An isoleucine on a helix of ferrous iron transport protein A, from Bacillota, marked the site against which a nanobody was designed. Around it lay other aliphatic side chains, a few basic ones and a lone aspartate. However plausible, the structures and binding effects described here were computed, not measured.

Target sequence: MEQKQSRQRQHGKYSLYTAPDNCRYTVAAVPDVKILNSLGFYPGTVIHKKKRYRLGGPVLVTSATREIALGKDIASAILVEEDTAI

Starting nanobody: QVQLVESGGGLVQPGGSLRLSCVASGFDSRTERILASGWFRQAPGKEREGLSLIMTDGNGVTSYSDSVKGRFTISRDNAKNTVYLQMNSLKPEDTAVYYCVALFRYRGGLYDYWGQGTQVTVSS

A model of the two together, with the target as the first chain:
Amino acid sequence: MEQKQSRQRQHGKYSLYTAPDNCRYTVAAVPDVKILNSLGFYPGTVIHKKKRYRLGGPVLVTSATREIALGKDIASAILVEEDTAI
Amino acid sequence: QVQLVESGGGLVQPGGSLRLSCVASGFDSRTERILASGWFRQAPGKEREGLSLIMTDGNGVTSYSDSVKGRFTISRDNAKNTVYLQMNSLKPEDTAVYYCVALFRYRGGLYDYWGQGTQVTVSS
């Protein structure tokens, strides 16, 4: 099945929590906390959002070589934009 | 003010086990909420490595780095505000300073706090 973006052309930034599932994104902004930076979340990083679990559940993200589950408050604080190819 | 205090480090032989504990205190649960707790380590001359996280919002979902998956187990006692790291099948390469970390929500901001670290040495 071809991956279908939720929109034909993205108009800016998403919260990682609300961003469409199963898409690649570039991190645009992240809270200035060492924990997130040490896990590889900083502006310019390319990540893959796999899915958001229902009922306020976590967001499953692949970053480089690791898969991380981020809770709602954390994922909501990370801003992403559609990964644009050069 | 938030404080994280680690305990349980020390010297152990290869193949042995250790259990690290980290107690969080000094916060007002009416205004400050722990979102995640976890463990990092740093060996001499190496970058700090994230080992494990446990989310406190939701059902306590855990994550592990590949280097420790299957050998280390994170758990949390919510009543004691304590997070644990059970470390089994220890190897010399696990020698490092281990840091407890916690991510808090306060008003509209996120803040992290780090413990002072506890030394773990795996050697014959």

Numbering is sequential along each chain, rather than by an antibody scheme, and residues belong to the nanobody unless assigned to the target. In the starting model, Phe40, Val101, Leu103 and Trp114 surrounded that isoleucine, target Ile35, while Asp112 hydrogen-bonded to the backbone of target Lys34 and Ile35. Leu35 and Met55 lay against target Ile74, and Arg33 formed a salt bridge with target Asp73. This was the initial working design.

Leu35→Phe, Arg105→Tyr and Tyr111→Phe greatly reduced predicted binding. Leu35 in CDR1 had rested on target Asp73 and Ile74, whereas the other two residues only grazed the surface. A rigid ring at 35 may have fitted poorly, but no reliable pose emerged to show this.

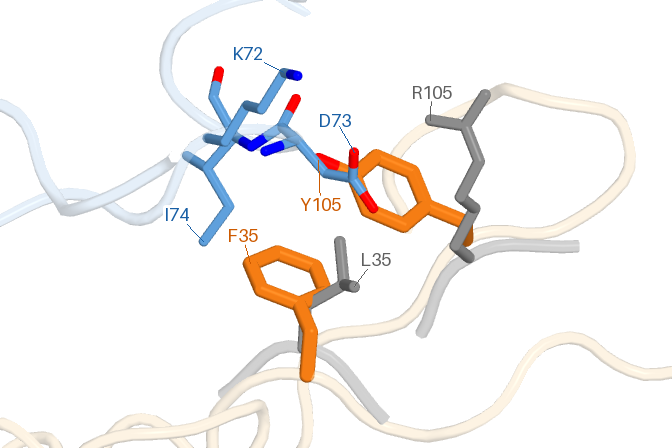
Leu35→Phe and Arg105→Tyr overlaid on the earlier pose, with old side chains gray, new ones orange, and target Lys72, Asp73 and Ile74 blue. Throughout, dashed lines are the polar contacts of just the one model drawn; a bond that most other predictions lack is treated as absent in the text.

With Arg33→Pro, Leu35→Ile and Leu53→Arg, the modelled interaction became much weaker. The mutant could not be placed with confidence. Proline could not preserve the salt bridge to target Asp73, and Arg53 would have brought a charge near hydrophobic target Leu39.

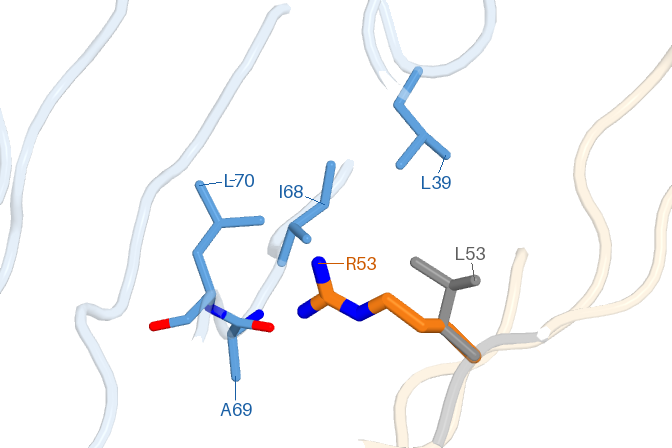
Leu53→Arg overlaid near target Leu39, Ile68, Ala69 and Leu70.

Leu35→Gly, Val61→Ala and Tyr111→Lys reduced predicted binding and left the pose uncertain. Shortening residues 35 and 61 removed nonpolar surface that had covered target Ile74 and Pro58, respectively, which plausibly loosened the fit.

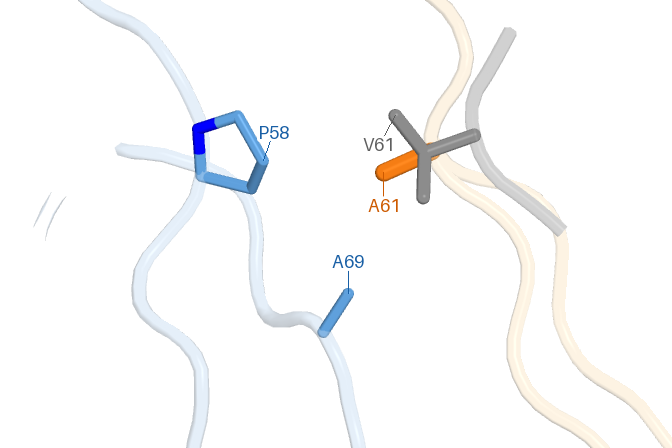
Val61→Ala beside target Pro58 and Ala69.

For Leu35→Asp, Met55→Phe and Asp57→Tyr, predicted binding fell sharply, and no dependable complex formed. The mutant removed one carboxylate from beside target Asp73 but introduced another at 35, where repulsion was likely. It also exchanged the flexible methionine on target Leu70 and Ile74 for a stiffer ring.

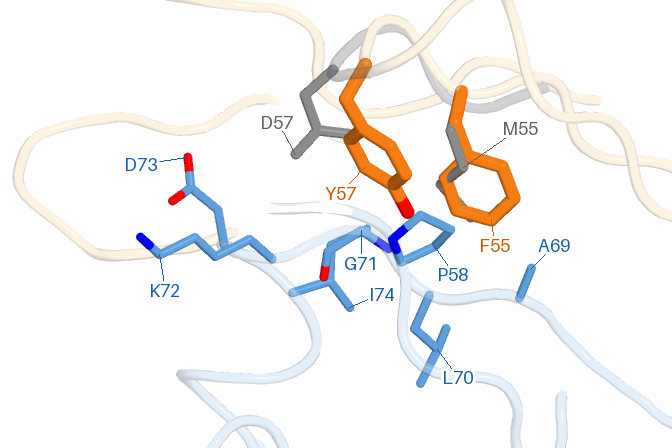
Met55→Phe and Asp57→Tyr overlaid near target Leu70, Gly71, Asp73 and Ile74.

Asp57→Tyr, Leu103→Asn and Asp112→Ile also made the modelled interaction far weaker, with no settled pose. Asparagine put a polar amide where leucine had met target Val33, Ile35 and Ile74, and the Ile112 side chain could not hydrogen-bond to the target backbone. Either could have contributed.

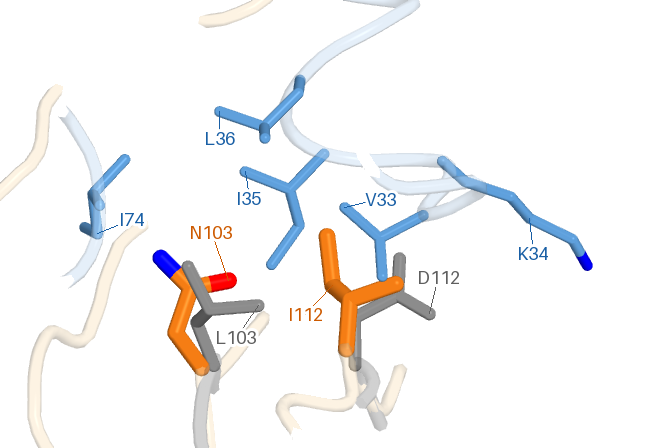
Asp112→Ile and Leu103→Asn overlaid near target Val33, Lys34, Ile35 and Ile74.

Gly60→Ile, Arg105→Leu and Asp112→Glu improved predicted binding, and all three entered the working design. Leu105 lay against target Asp73, which arginine had only brushed. Glu112 kept the hydrogen bonds to the backbone of target Lys34 and Ile35, while Ile60 made no persistent contact. Elsewhere, Ala36 gained contact with target Ile35, and Phe40 traded target Ile35 and Leu39 for Lys34. Closer packing in CDR3 may have helped, although no substitution was tested alone.

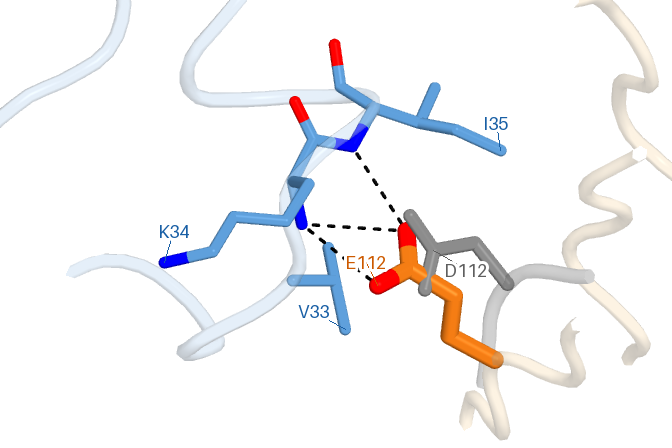
Asp112→Glu beside target Val33, Lys34 and Ile35.

Arg30→Ser, Glu32→Ser and Ala36→Leu left predicted binding essentially unchanged and were not retained. Residues 30 and 32 had no lasting contact before or after. Leu36 touched target Ile35 as alanine had, suggesting room for a larger aliphatic group without evident benefit.

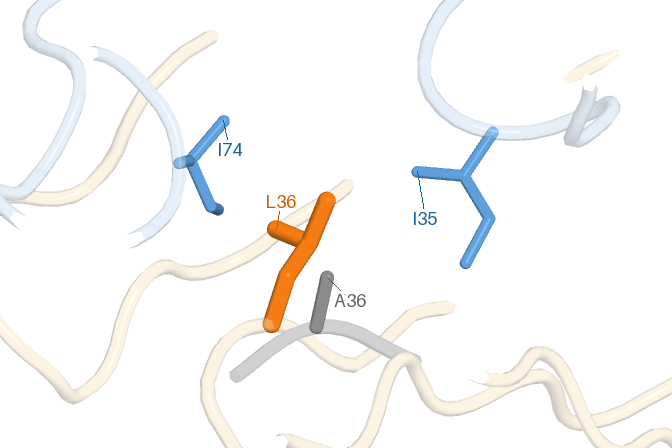
Ala36→Leu beside target Ile35 and Ile74.

The mutant carrying Asp28→Asn, Ala36→Tyr and Asp57→Leu had a much weaker modelled interaction and no trustworthy pose. In the working design, Asp57 hydrogen-bonded to the backbone of target Gly71, which a leucine side chain could not do. Tyrosine may also have crowded target Ile35.

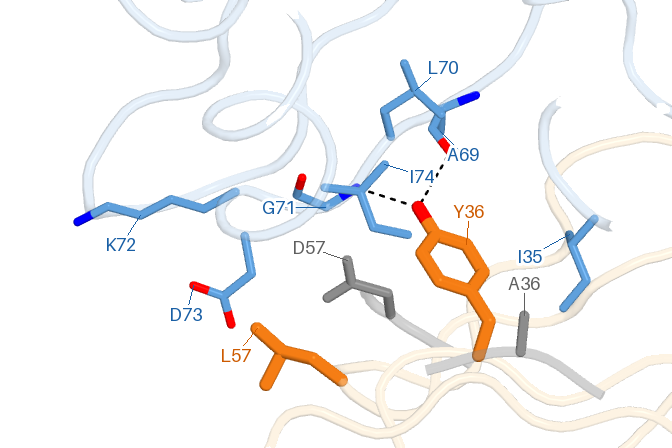
Ala36→Tyr and Asp57→Leu with target Ile35, Gly71 and Ile74.

Combining Asp57→Leu with Val101→Ile and Leu105→Ile greatly reduced predicted binding. The polar group facing target Gly71 was again missing, and the side chains meeting target Ile35 and Asp73 changed shape. With the pose unresolved, their contributions remained unclear.

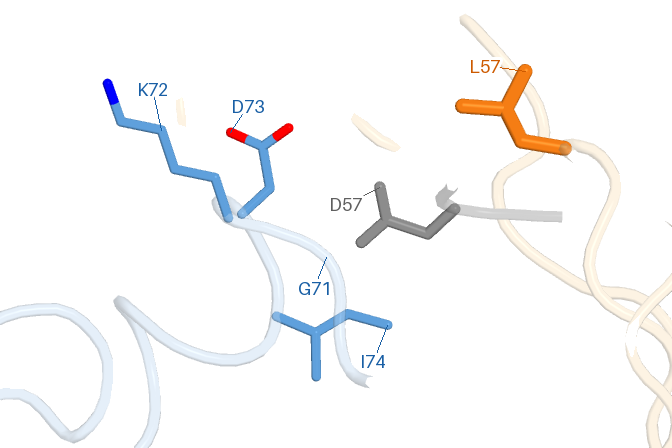
Asp57→Leu overlaid near target Gly71, Lys72, Asp73 and Ile74.

After Arg33→Leu, Leu53→Val and Leu103→Phe, the modelled interaction was far weaker and its geometry uncertain. The charge paired with target Asp73 was gone, valine offered less reach toward target Ile35 and Leu39, and phenylalanine was perhaps too bulky against target Val33 and Ile74.

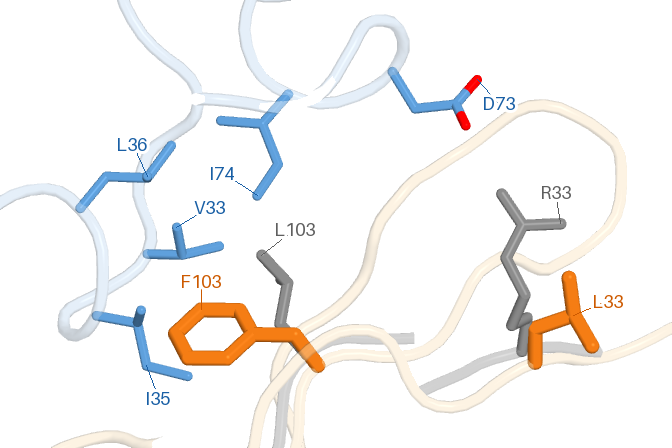
Leu103→Phe and Arg33→Leu overlaid near target Val33, Ile35, Asp73 and Ile74.

Ala36→Trp, Leu110→Tyr and Glu112→Leu caused a large reduction in predicted binding, leaving no convincing pose. Leucine lacked the carboxylate that had engaged the backbone of target Lys34 and Ile35, and the new rings may have been hard to accommodate against target Ile35 and Ile74.

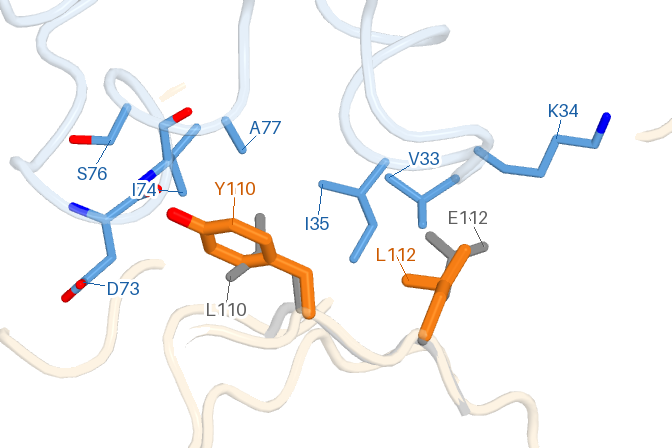
Leu110→Tyr and Glu112→Leu overlaid near target Val33, Lys34, Ile35 and Ile74.

With Asp28→Asn, Arg30→Ser and Asn59→Asp, the modelled interaction grew stronger, and this mutant became the working design. None of these positions consistently touched the target before or after, so direct contacts did not explain the gain. The nanobody shifted, however, bringing Leu35, Met55 and Ile60 against target Asp73, Ile74 and Ala69, respectively. Ala36 parted from target Ile35, and Asp57 lost its hydrogen bond to target Gly71.

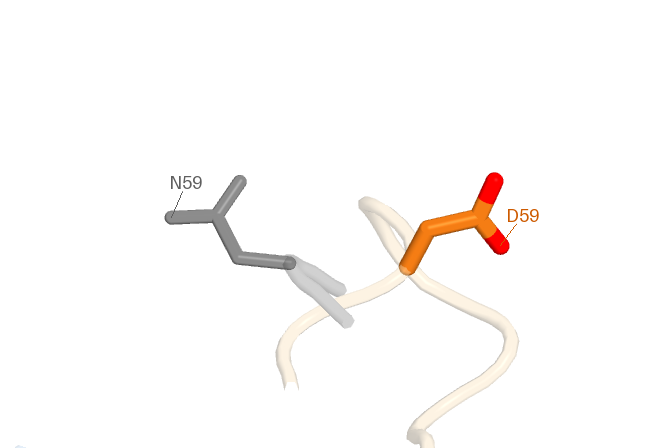
Asn59→Asp, with no target residue near enough to be drawn.

Arg33→Lys, Ile60→Trp and Leu103→Met sharply reduced predicted binding. The local contacts gave little explanation: lysine kept the salt bridge, tryptophan added target Tyr53, and methionine added target Ile35 and Leu36. The cost may have arisen elsewhere, since framework Tyr64 lost its hydrogen bond to the backbone of target Ile35 and its contact with target Ser38, while Phe40 left target Lys34.

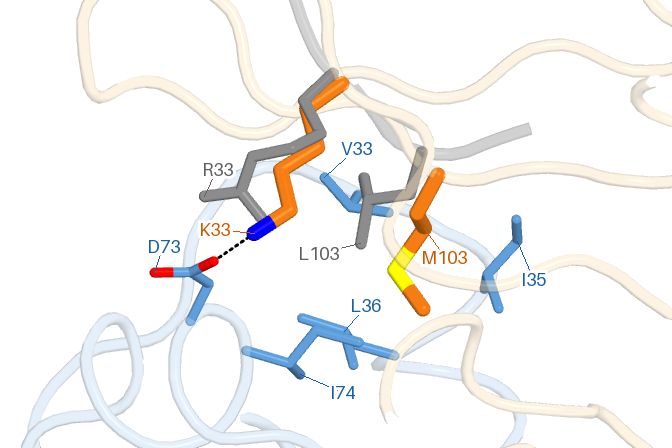
Leu103→Met and Arg33→Lys with target Val33, Ile35, Leu36, Asp73 and Ile74.

Met55→Arg, Asp57→Ala and Glu112→Val gave a much weaker modelled interaction without a reliable pose. Likely liabilities were the charge placed where methionine had covered target Leu70 and Ile74, and the inability of valine to replace glutamate's hydrogen bonds.

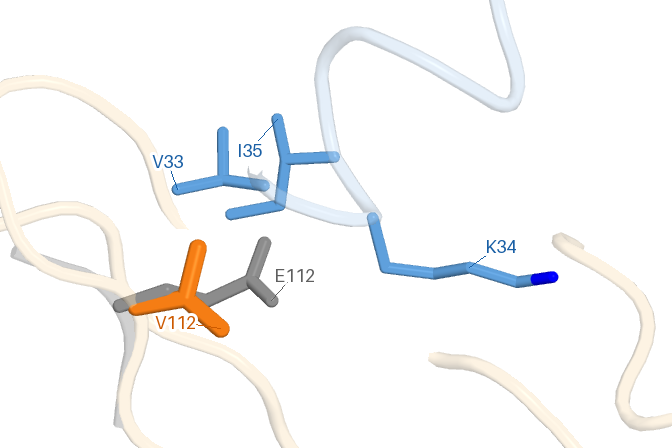
Glu112→Val overlaid near target Val33, Lys34 and Ile35.

For Asp57→Thr, Val101→Tyr and Ala102→Ile, predicted binding was greatly reduced and the placement doubtful. Val101 had sat against target Ile35, with Ala102 at its fringe, so enlarging both may have obstructed that residue. Asp57 had by then only skimmed target Gly56, Gly71 and Lys72.

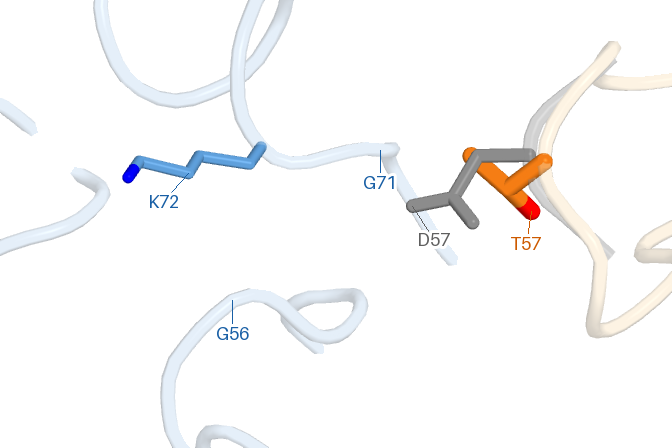
Asp57→Thr overlaid near target Gly56, Gly71 and Lys72.

Leu35→Phe, Asp57→Phe and Ile60→Thr severely weakened the modelled interaction, and no clear pose remained. Phe35 may again have fitted poorly against target Asp73 and Ile74, while threonine offered less nonpolar surface to target Pro58 and Ala69.

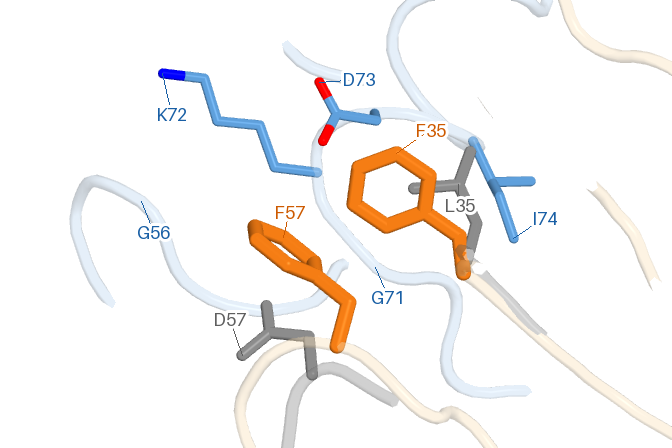
Leu35→Phe and Asp57→Phe overlaid near target Gly56, Gly71, Asp73 and Ile74.

When Leu53→Asp, Ile60→Leu and Leu110→Asp were combined, predicted binding dropped steeply. Leu53 had covered target Ile35, and Leu110 target Pro31, Ile74 and Ala77. No credible pose was available, but burying carboxylates against these nonpolar groups would probably have carried a desolvation cost.

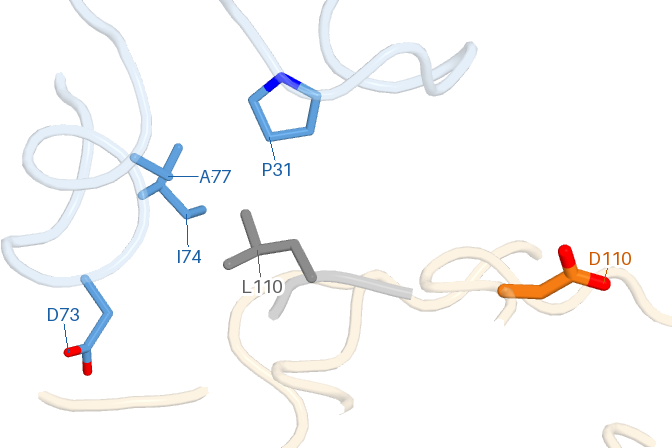
Leu110→Asp overlaid near target Pro31, Asp73, Ile74 and Ala77.

Met55→Gly, Leu110→Ile and Glu112→Asp made the modelled interaction much weaker. Glycine gave up target Leu70 and Ile74, and Ile110 no longer reached target Ala77. The pose shifted, breaking the Tyr64 hydrogen bond and bringing Arg48 near the like charge of target Lys34. Since Asp112 kept its hydrogen bonds, lost packing and the shift seemed the likelier causes.

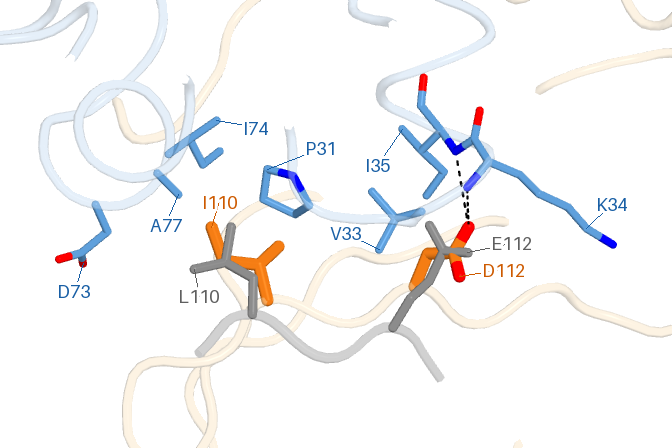
Glu112→Asp and Leu110→Ile with target Pro31, Lys34, Ile35, Ile74 and Ala77.

Thr62→Gly, Leu105→Arg and Glu112→Leu greatly reduced predicted binding, leaving the complex ill defined. The mutant replaced the side chains that had rested on target Ile68 and Asp73 and removed the carboxylate at 112, any of which could have mattered.

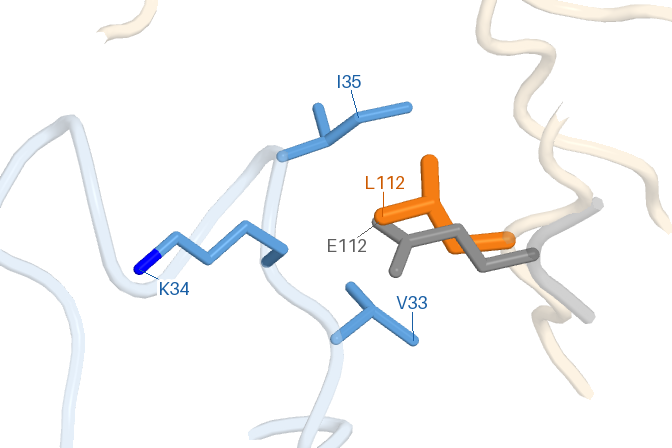
Glu112→Leu overlaid near target Val33, Lys34 and Ile35.

The best design overall therefore carried Asp28→Asn, Arg30→Ser, Asn59→Asp, Gly60→Ile, Arg105→Leu and Asp112→Glu. Its predicted binding was much improved over the start, and its interface was modelled with moderate confidence.

Final nanobody: QVQLVESGGGLVQPGGSLRLSCVASGFNSSTERILASGWFRQAPGKEREGLSLIMTDGDIVTSYSDSVKGRFTISRDNAKNTVYLQMNSLKPEDTAVYYCVALFLYRGGLYEYWGQGTQVTVSS

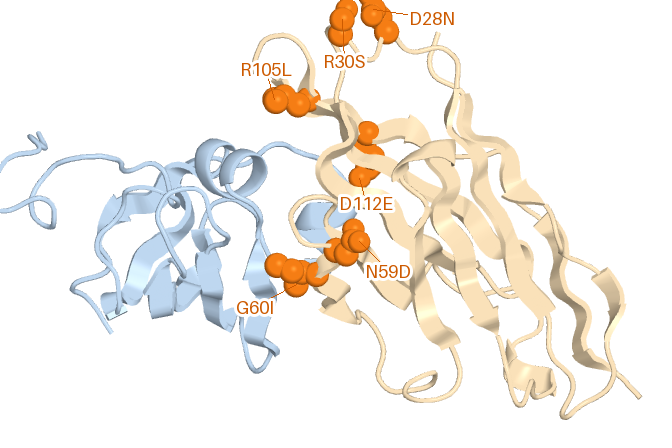
The final complex, with the target pale blue, the nanobody pale orange and side chains differing from the start as orange spheres.

Because substitutions always came in groups, preferences at single positions remained inferences. The predictions favored medium-sized nonpolar side chains over the target's aliphatic surface: Leu53 and Val101 on target Ile35; Leu35, Met55, Leu103 and Leu110 around target Ile74; and Ile60 on target Pro58 and Ala69. The framework aromatics Phe40, Tyr64 and Trp114, never varied, lined the helix bearing target Lys34 and Ser38. The favored polar anchors were a carboxylate at 112, glutamate in the best design, for the backbone of target Lys34 and Ile35, and Arg33 opposite target Asp73, with Leu105 alongside.

The predictions also favored keeping Asp57, since every mutant lacking it fared far worse, although its slight final contacts did not explain why. They argued against nonpolar residues at 112, against charges or glycine within the hydrophobic patch, and against new aromatic rings where smaller side chains already met the target.